# Mutations in a minibinder against a Sphingomonas DUF6265 domain-containing protein

The target is a DUF6265 domain-containing protein from Sphingomonas.

Target sequence: MLLLLASLTLDARQPDLGWLAGHWCTEPKNGTVICDSWAPMDKGVMHGKNISRTGGTVRTNETMTITVDELGMVFHAEPANQAPGDFRMATFDPAARSVTFEERSHDYPQRVRYRREGEKLLAEISMLDGSKAVRWTFHRTLE

Starting binder sequence: VPPLFRLSAVISAFEDDDGIDDDEIDAFGQDNEELQALLREVKRLGGDRDAFIERFRAWLRSP

The predicted pose of the binder on its target:
Amino acid sequence: MLLLLASLTLDARQPDLGWLAGHWCTEPKNGTVICDSWAPMDKGVMHGKNISRTGGTVRTNETMTITVDELGMVFHAEPANQAPGDFRMATFDPAARSVTFEERSHDYPQRVRYRREGEKLLAEISMLDGSKAVRWTFHRTLE
Amino acid sequence: VPPLFRLSAVISAFEDDDGIDDDEIDAFGQDNEELQALLREVKRLGGDRDAFIERFRAWLRSP
Repeated sequence: MLLLLASLTLDARQPDLGWLAGHWCTEPKNGTVICDSWAPMDKGVMHGKNISRTGGTVRTNETMTITVDELGMVFHAEPANQAPGDFRMATFDPAARSVTFEERSHDYPQRVRYRREGEKLLAEISMLDGSKAVRWTFHRTLE
Repeated sequence: VPPLFRLSAVISAFEDDDGIDDDEIDAFGQDNEELQALLREVKRLGGDRDAFIERFRAWLRSP
């Protein structure tokens, strides 16, 4: 009886991407920094933004959402000067703090991956099989 | 043309009057030597956004 109650408190019907929330920036390279920021999940939506900063100039490269629906989670990307695109959650590993979103009908990328390692956030885009990968290593920042 | 998600910063840099600079290539290609080489080649040839997209997609099709 008591053990069954403890099991119910671990219901994972709603995937928890709380580990993704934060402000994440690359190491500066000759004064240029790339940052992802993700707000916590609120009412089934996480809002994200990707920026680059060079000197005093900030450019918003993309806005994004991760939305919960009846079929799971969807990553929606709105690049600044390109058509929007959707990727459906394909894998979710809460112990590894890892998530992938995929859409096989896109030419590239077909897969978007996030993985958190302590105060690092690793992001990757690739083909479905992981080929032609492009990666970013972000570090958690205050803003 | 389907979106090149997460590469929009690169695309925007090629739309600027002076194109992408070496500091941007270092930042955007930081962990990918093939992407860095591709960006430098497009810059060296005076290529624009369309040249980058064409070269990037040719790279996607290569073995």

All structures and binding effects described here are computed, not measured.

## Asp31 to Ile

Binder Asp31, in a loop, only grazes target Arg135 and Thr137. Replacing it with Ile is expected to hurt binding. Ile31 reaches target Trp136, but the binder shifts: its Arg6 loses that tryptophan, and its Leu4 loses target Tyr108. The new hydrophobic contact probably comes at the expense of better ones.

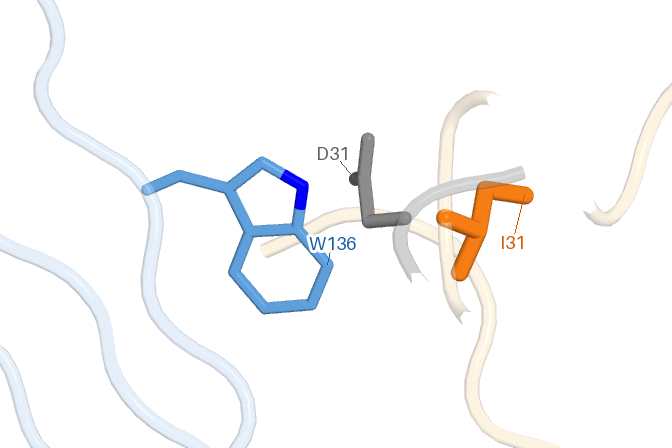
Asp31 to Ile beside target Trp136, with the old binder laid onto the new pose (old side chain gray, new one orange, target residues blue). These views use one predicted model apiece and draw its polar contacts as dashes; only those that persist from model to model count as bonds in the text.

## Leu4 to Tyr and Phe56 to Tyr

Binder Leu4, in the N-terminal loop, and Phe56, in helix 4, both rest against target Tyr108, and the Leu4 backbone hydrogen-bonds to target Gln82. The double mutation is expected to hurt. The mutant cannot be placed reliably on the target. Added bulk or polarity near Tyr108 may be responsible, but the two mutations cannot be separated.

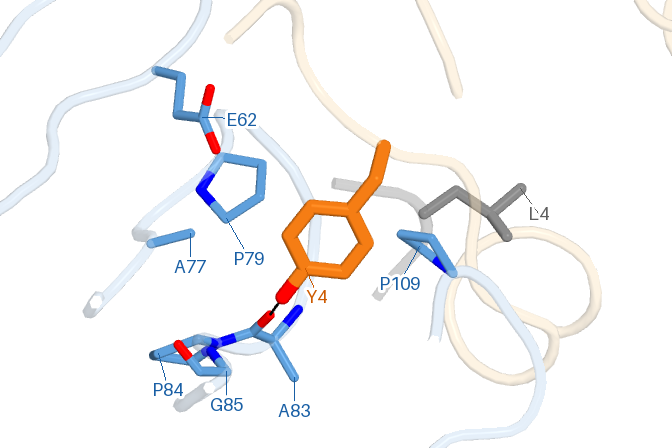
Leu4 to Tyr, with target Glu62, Ala77, Pro79, Ala83, Pro84, Gly85 and Pro109.

## Arg49 to Asn

From helix 4, binder Arg49 brushes target Asn81 and Gln82. Shortening it to Asn is expected to hurt. Asn49 makes no lasting contact with the target. Arginine's reach or charge may matter, though such faint contacts explain little.

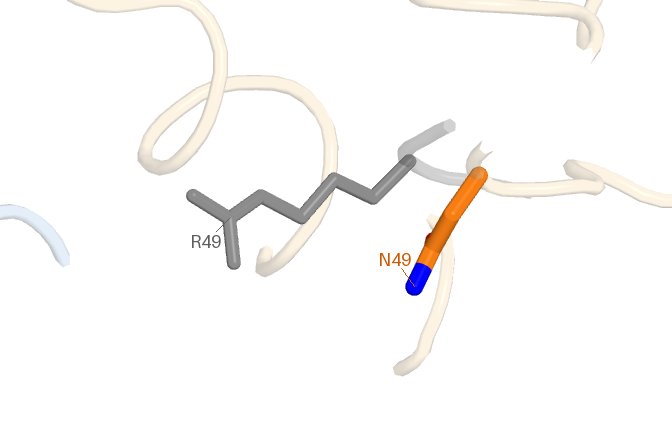
Arg49 to Asn, with the old binder laid onto the new pose and no target residue close enough to draw.

## Ser8 to Lys and Asp31 to Asn

Binder Ser8, in helix 1, hydrogen-bonds to target Glu62 and the Asn61 backbone, while binder Asp31 lies at the fringe of the interface. Together, the mutations are expected to hurt. Neither new residue holds a target contact, and binder Ala9 and Ser12 lose target Asn61 and Asn81, respectively. Lysine may be too long for the space serine occupies, although Asn31 could also contribute.

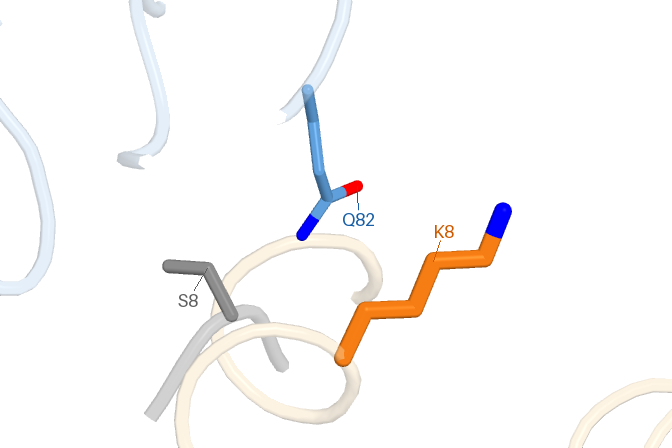
Ser8 to Lys near target Gln82, with the old binder laid onto the new pose.

## Val1 to Lys

The binder's first residue, Val1, has no persistent contact with the target. Lys here is expected to help greatly, and this mutant becomes the running best. Lys1 finds no stable partner either. Elsewhere, binder Pro3, Ser8 and Gln30 gain contacts with target Gln82, Asn61 and Thr26, respectively, while other contacts lapse. Lysine suits an exposed terminus, but the contacts do not explain so large an effect.

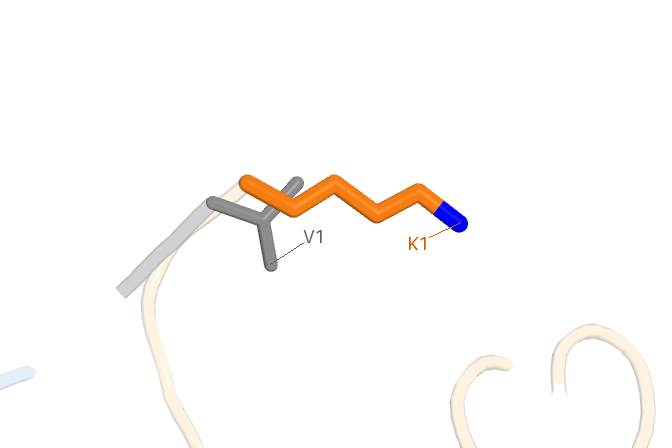
Val1 to Lys, with no target residue close enough to draw.

## Leu35 to Glu and Ser62 to Leu

Binder Leu35, in helix 3, lightly touches target Val134, and binder Ser62, near the C terminus, hydrogen-bonds to target Lys132 through both backbone and side chain. This pair is expected to hurt severely. No dependable binding arrangement emerges. Leu62 lacks serine's hydroxyl, and Glu35 puts a charge at a hydrophobic position, so either could be the cause.

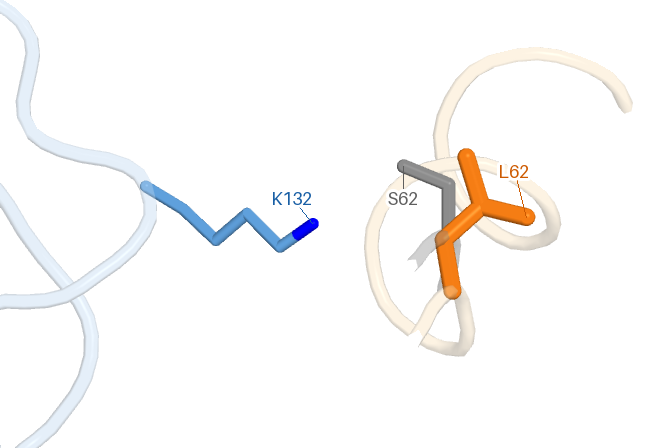
Ser62 to Leu beside target Lys132.

## Pro3 to Val and Ser8 to Ala

In the running best, binder Pro3 lies against target Gln82 and Ala83, and binder Ser8 contacts target Asn61 and hydrogen-bonds to Glu62. The two mutations are expected to help, and both are carried forward. Val3 makes only glancing contacts. Ala8 nestles against target Asn61, Glu62 and Pro79, and its backbone hydrogen-bonds to Glu62 and Asn81. The binder's Leu7 backbone also bonds to target Glu62. A small side chain may let helix 1 sit closer, though removing proline could also free the preceding loop.

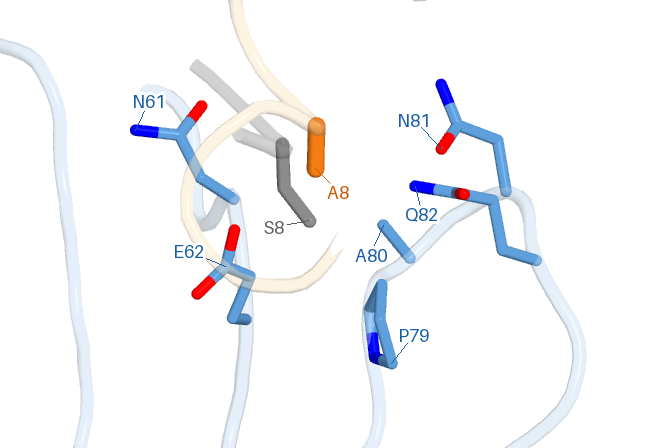
Ser8 to Ala among target Asn61, Glu62, Pro79, Ala80, Asn81 and Gln82.

## Phe5 to Gly and Ala8 to Thr

Binder Phe5 occupies a largely hydrophobic patch formed by target Glu62, Met64, Phe75, Ala77, Pro109 and Val112, with binder Ala8 nearby against target Pro79. Changing both is expected to hurt badly. Gly5 merely skims the surface, and Thr8 contacts target Asn61, Ala80 and Gln82. The backbones of binder Arg6 and Leu7 lose their bonds to target Glu62. Removing the aromatic ring is a plausible cause, but the branched threonine may add to it.

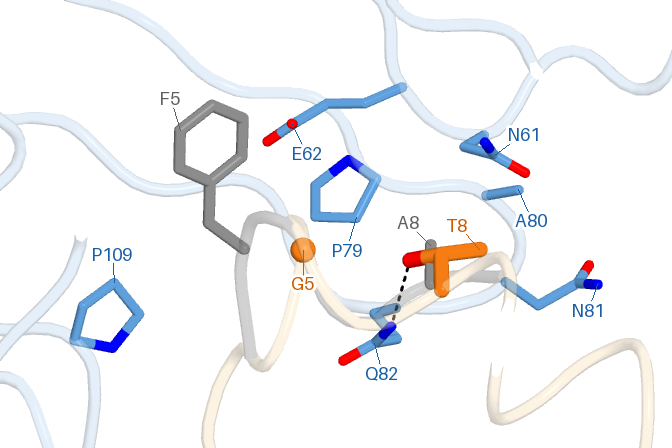
Phe5 to Gly and Ala8 to Thr, with target Asn61, Glu62, Pro79, Ala80, Asn81, Gln82 and Pro109.

## Arg6 to Ile

Binder Arg6 forms a salt bridge with target Asp36, hydrogen-bonds to Tyr114 and lies along Ile125 and Trp136, while its backbone bonds to Glu62. Ile in its place is expected to hurt greatly. Of these contacts only Trp136 remains, the binder shifts, and its Phe5 leaves target Met64 and Phe75. The site appears to need arginine's combination of a long aliphatic stem and a charged, hydrogen-bonding tip.

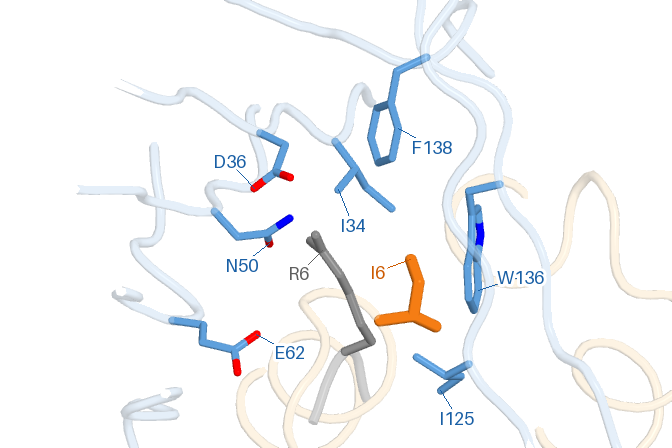
Arg6 to Ile among target Ile34, Asp36, Asn50, Glu62, Ile125, Trp136 and Phe138.

## Val3 to Ala

Binder Val3 is in loose contact with target Gln82, Ala83, Tyr108 and Pro109. Trimming it to Ala is expected to make little difference, and Val3 stays. Ala3 rests on target Gln82, while binder Phe5 trades target Glu62, Met64 and Phe75 for Pro79, Pro84 and Gly85. Valine's branches seem dispensable, and the new Phe5 contacts may offset the lost ones.

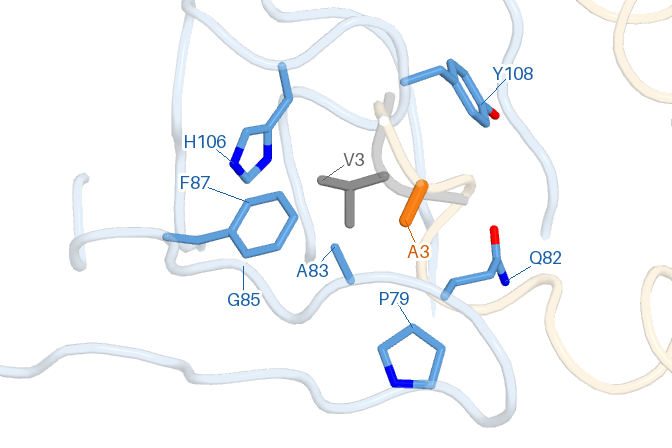
Val3 to Ala, with target Pro79, Gln82, Ala83, Gly85, Phe87, His106 and Tyr108.

## Pro2 to Glu

Binder Pro2 now only grazes target Asp107. A Glu at this position is expected to hurt. Glu2 remains at the edge of Asp107 and gains no partner, while binder Asn32 moves its hydrogen bond from the backbone of target Arg135 to that of Ala133. Repulsion between the neighboring carboxylates is a likely reason.

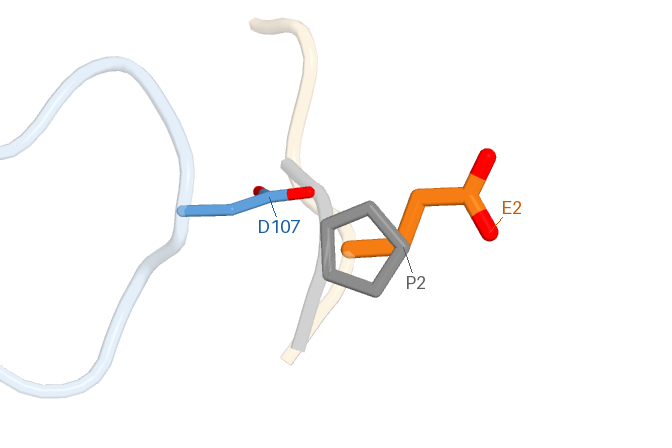
Pro2 to Glu beside target Asp107.

## Leu4 to Gln and Ala8 to Lys

Binder Leu4 touches target Tyr108 and bonds to Gln82 through its backbone, and binder Ala8 fits against target Asn61, Glu62 and Pro79. The combination is expected to hurt considerably. Gln4 contacts target Ala83 instead, Lys8 just brushes Asn61 and Gln82, and binder Phe5 loses target Glu62, Met64 and Phe75. Both mutants with Lys8 fare poorly, which suggests limited room, although each carries a second mutation.

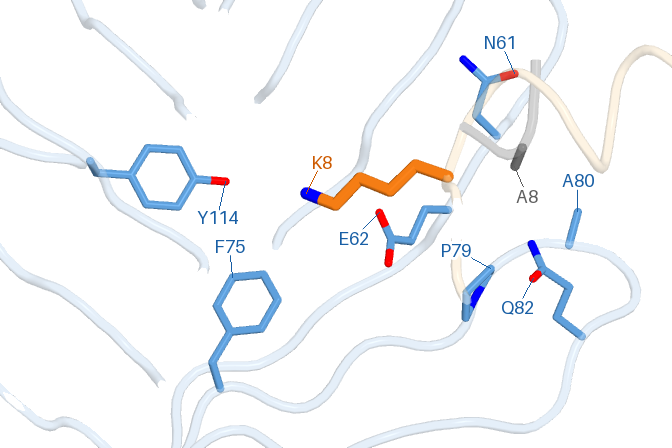
Ala8 to Lys, with target Asn61, Glu62, Phe75, Pro79, Ala80, Gln82 and Tyr114.

## Pro2 to Leu

Binder Pro2, with its faint contact to target Asp107, is replaced by Leu. This is expected to help, and the mutant becomes the running best. Leu2 lies against target Tyr108, and binder Val3 forms a backbone-to-backbone hydrogen bond with the same residue. Binder Lys1 bonds to the target Pro84 backbone and binder Arg49 to target Gln82, though the Leu4 bond to Gln82 is lost. Unlike glutamate, leucine offers the tyrosine ring a hydrophobic partner without adding charge near Asp107, which probably settles the N terminus.

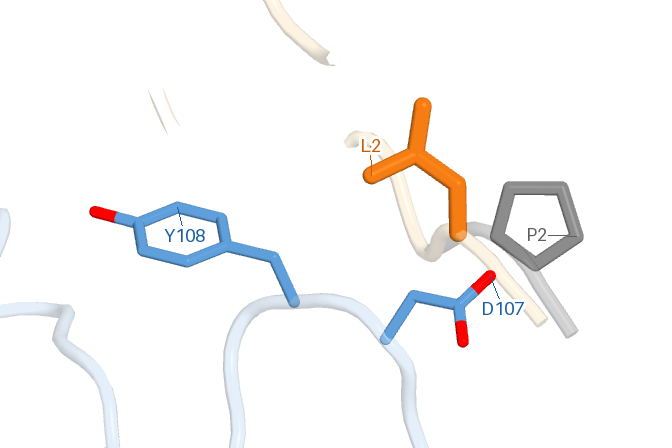
Pro2 to Leu beside target Asp107 and Tyr108.

## Leu35 to Val and Phe56 to Trp

Binder Leu35 is marginally in contact with target Val134, and binder Phe56 sits against target Tyr108. Mutating the two is expected to hurt. Val35 and Trp56 keep those partners, but binder Leu2 and Val3 lose their hold on Tyr108. The larger ring may crowd out the N terminus, though an effect of Val35 cannot be excluded.

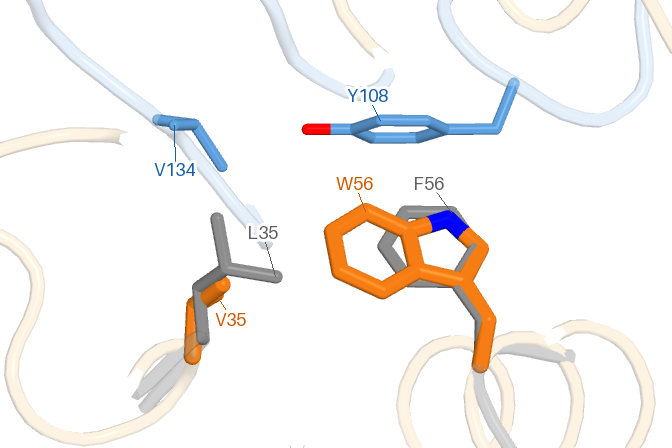
Phe56 to Trp and Leu35 to Val, with target Tyr108 and Val134.

## Asp23 to Leu and Leu35 to Ala

Binder Asp23, in helix 2, touches target Asn30, while binder Leu35 skims target Val134. These mutations are expected to hurt substantially. Both positions retain their partners, but the intervening binder loop loses contacts: Gln30 with target Thr26, Asn32 with target Arg135, and the Asp31 salt bridge with target Lys29. Leu35 may support this loop from within the binder, but it is never changed alone, and losing the Asp23 charge may also matter.

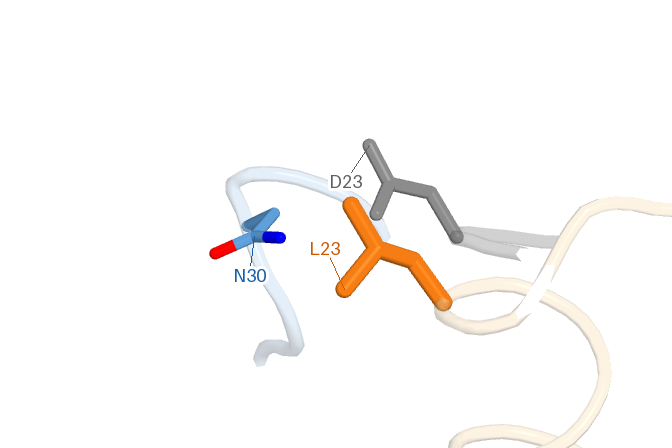
Asp23 to Leu beside target Asn30.

## Asn32 to Val and Ser62 to Asp

Binder Asn32 lies against target Val134 and Arg135 and hydrogen-bonds to the Arg135 backbone, while binder Ser62 bonds to target Lys132. The double mutation is expected to hurt sharply. Val32 keeps only Val134, and Asp62 keeps only its backbone bond, forming no salt bridge with Lys132. Binder Asp31 also loses target Lys29. The loss of side-chain hydrogen bonds at either position could account for the result.

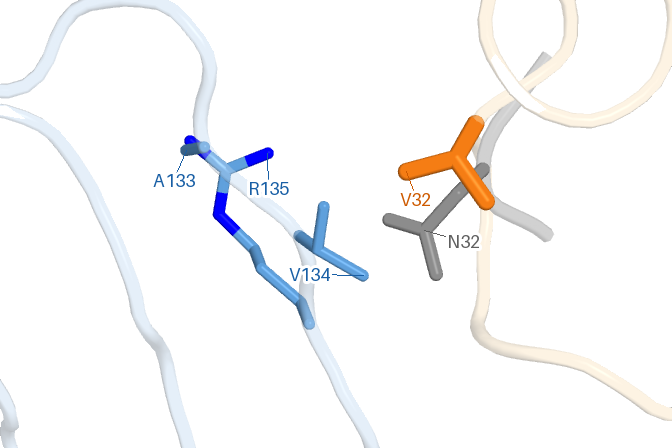
Asn32 to Val, with target Ala133, Val134 and Arg135.

## Gln30 to Glu

Binder Gln30 rests against target Thr26 and Trp136. Its conversion to Glu is expected to hurt a great deal. Glu30 turns to hydrogen-bond with target Thr137 and the Arg135 backbone, while binder Asp31 loses its salt bridge to target Lys29 and binder Asn32 loses target Val134 and its bond to Arg135. The added charge seems to rearrange the loop, at a cost the new bonds do not repay.

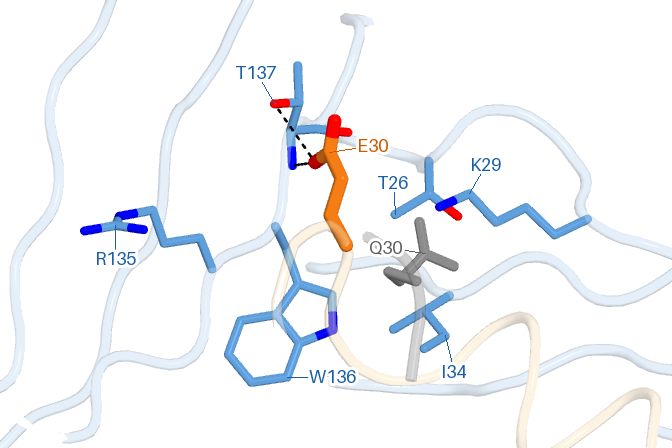
Gln30 to Glu among target Thr26, Lys29, Ile34, Arg135, Trp136 and Thr137.

## The final design

The best design overall carries Val1 to Lys, Pro2 to Leu, Pro3 to Val and Ser8 to Ala. It is predicted to bind far better than the starting design, and its interface is modelled with confidence.

Final binder sequence: KLVLFRLAAVISAFEDDDGIDDDEIDAFGQDNEELQALLREVKRLGGDRDAFIERFRAWLRSP

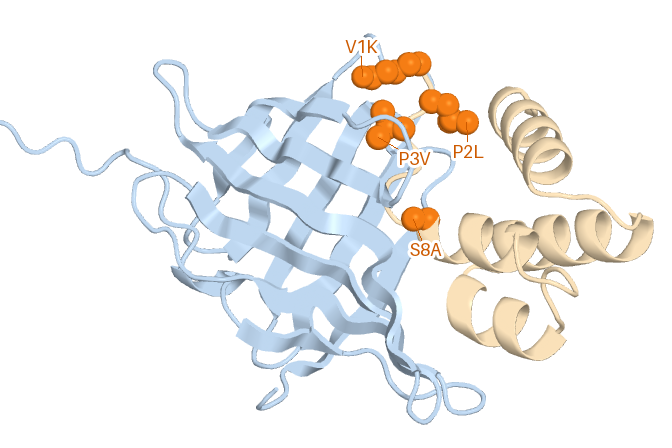
The final complex, with the target pale blue, the binder pale orange and the side chains that differ from the start as orange spheres.

## What the target wants from a binder

The predictions favor an interface centered on the binder's N-terminal loop. Position 6 calls for arginine, reaching target Asp36 and Tyr114 across Ile125 and Trp136. Position 5 appears to need an aromatic ring for the patch around target Met64 and Phe75, and position 8 a small residue against target Asn61 and Pro79, though both inferences rest on double mutants. Lysine is favored over valine at position 1, leucine at position 2 suits target Tyr108, and position 3 accepts valine or alanine.

Farther along the binder, the predictions favor keeping neutral Gln30 against target Trp136, Asp31 near target Lys29 and Arg49 within reach of target Gln82. Paired mutations give weaker support for retaining Leu4, Asp23, Asn32, Leu35, Phe56 and Ser62.

The changes to avoid are acidic residues at binder positions 2 and 30, isoleucine at 6 or 31, and probably long side chains at 8 or larger rings at 56. A new contact is not expected to help if it displaces the ones that already hold the binder's loops against the target.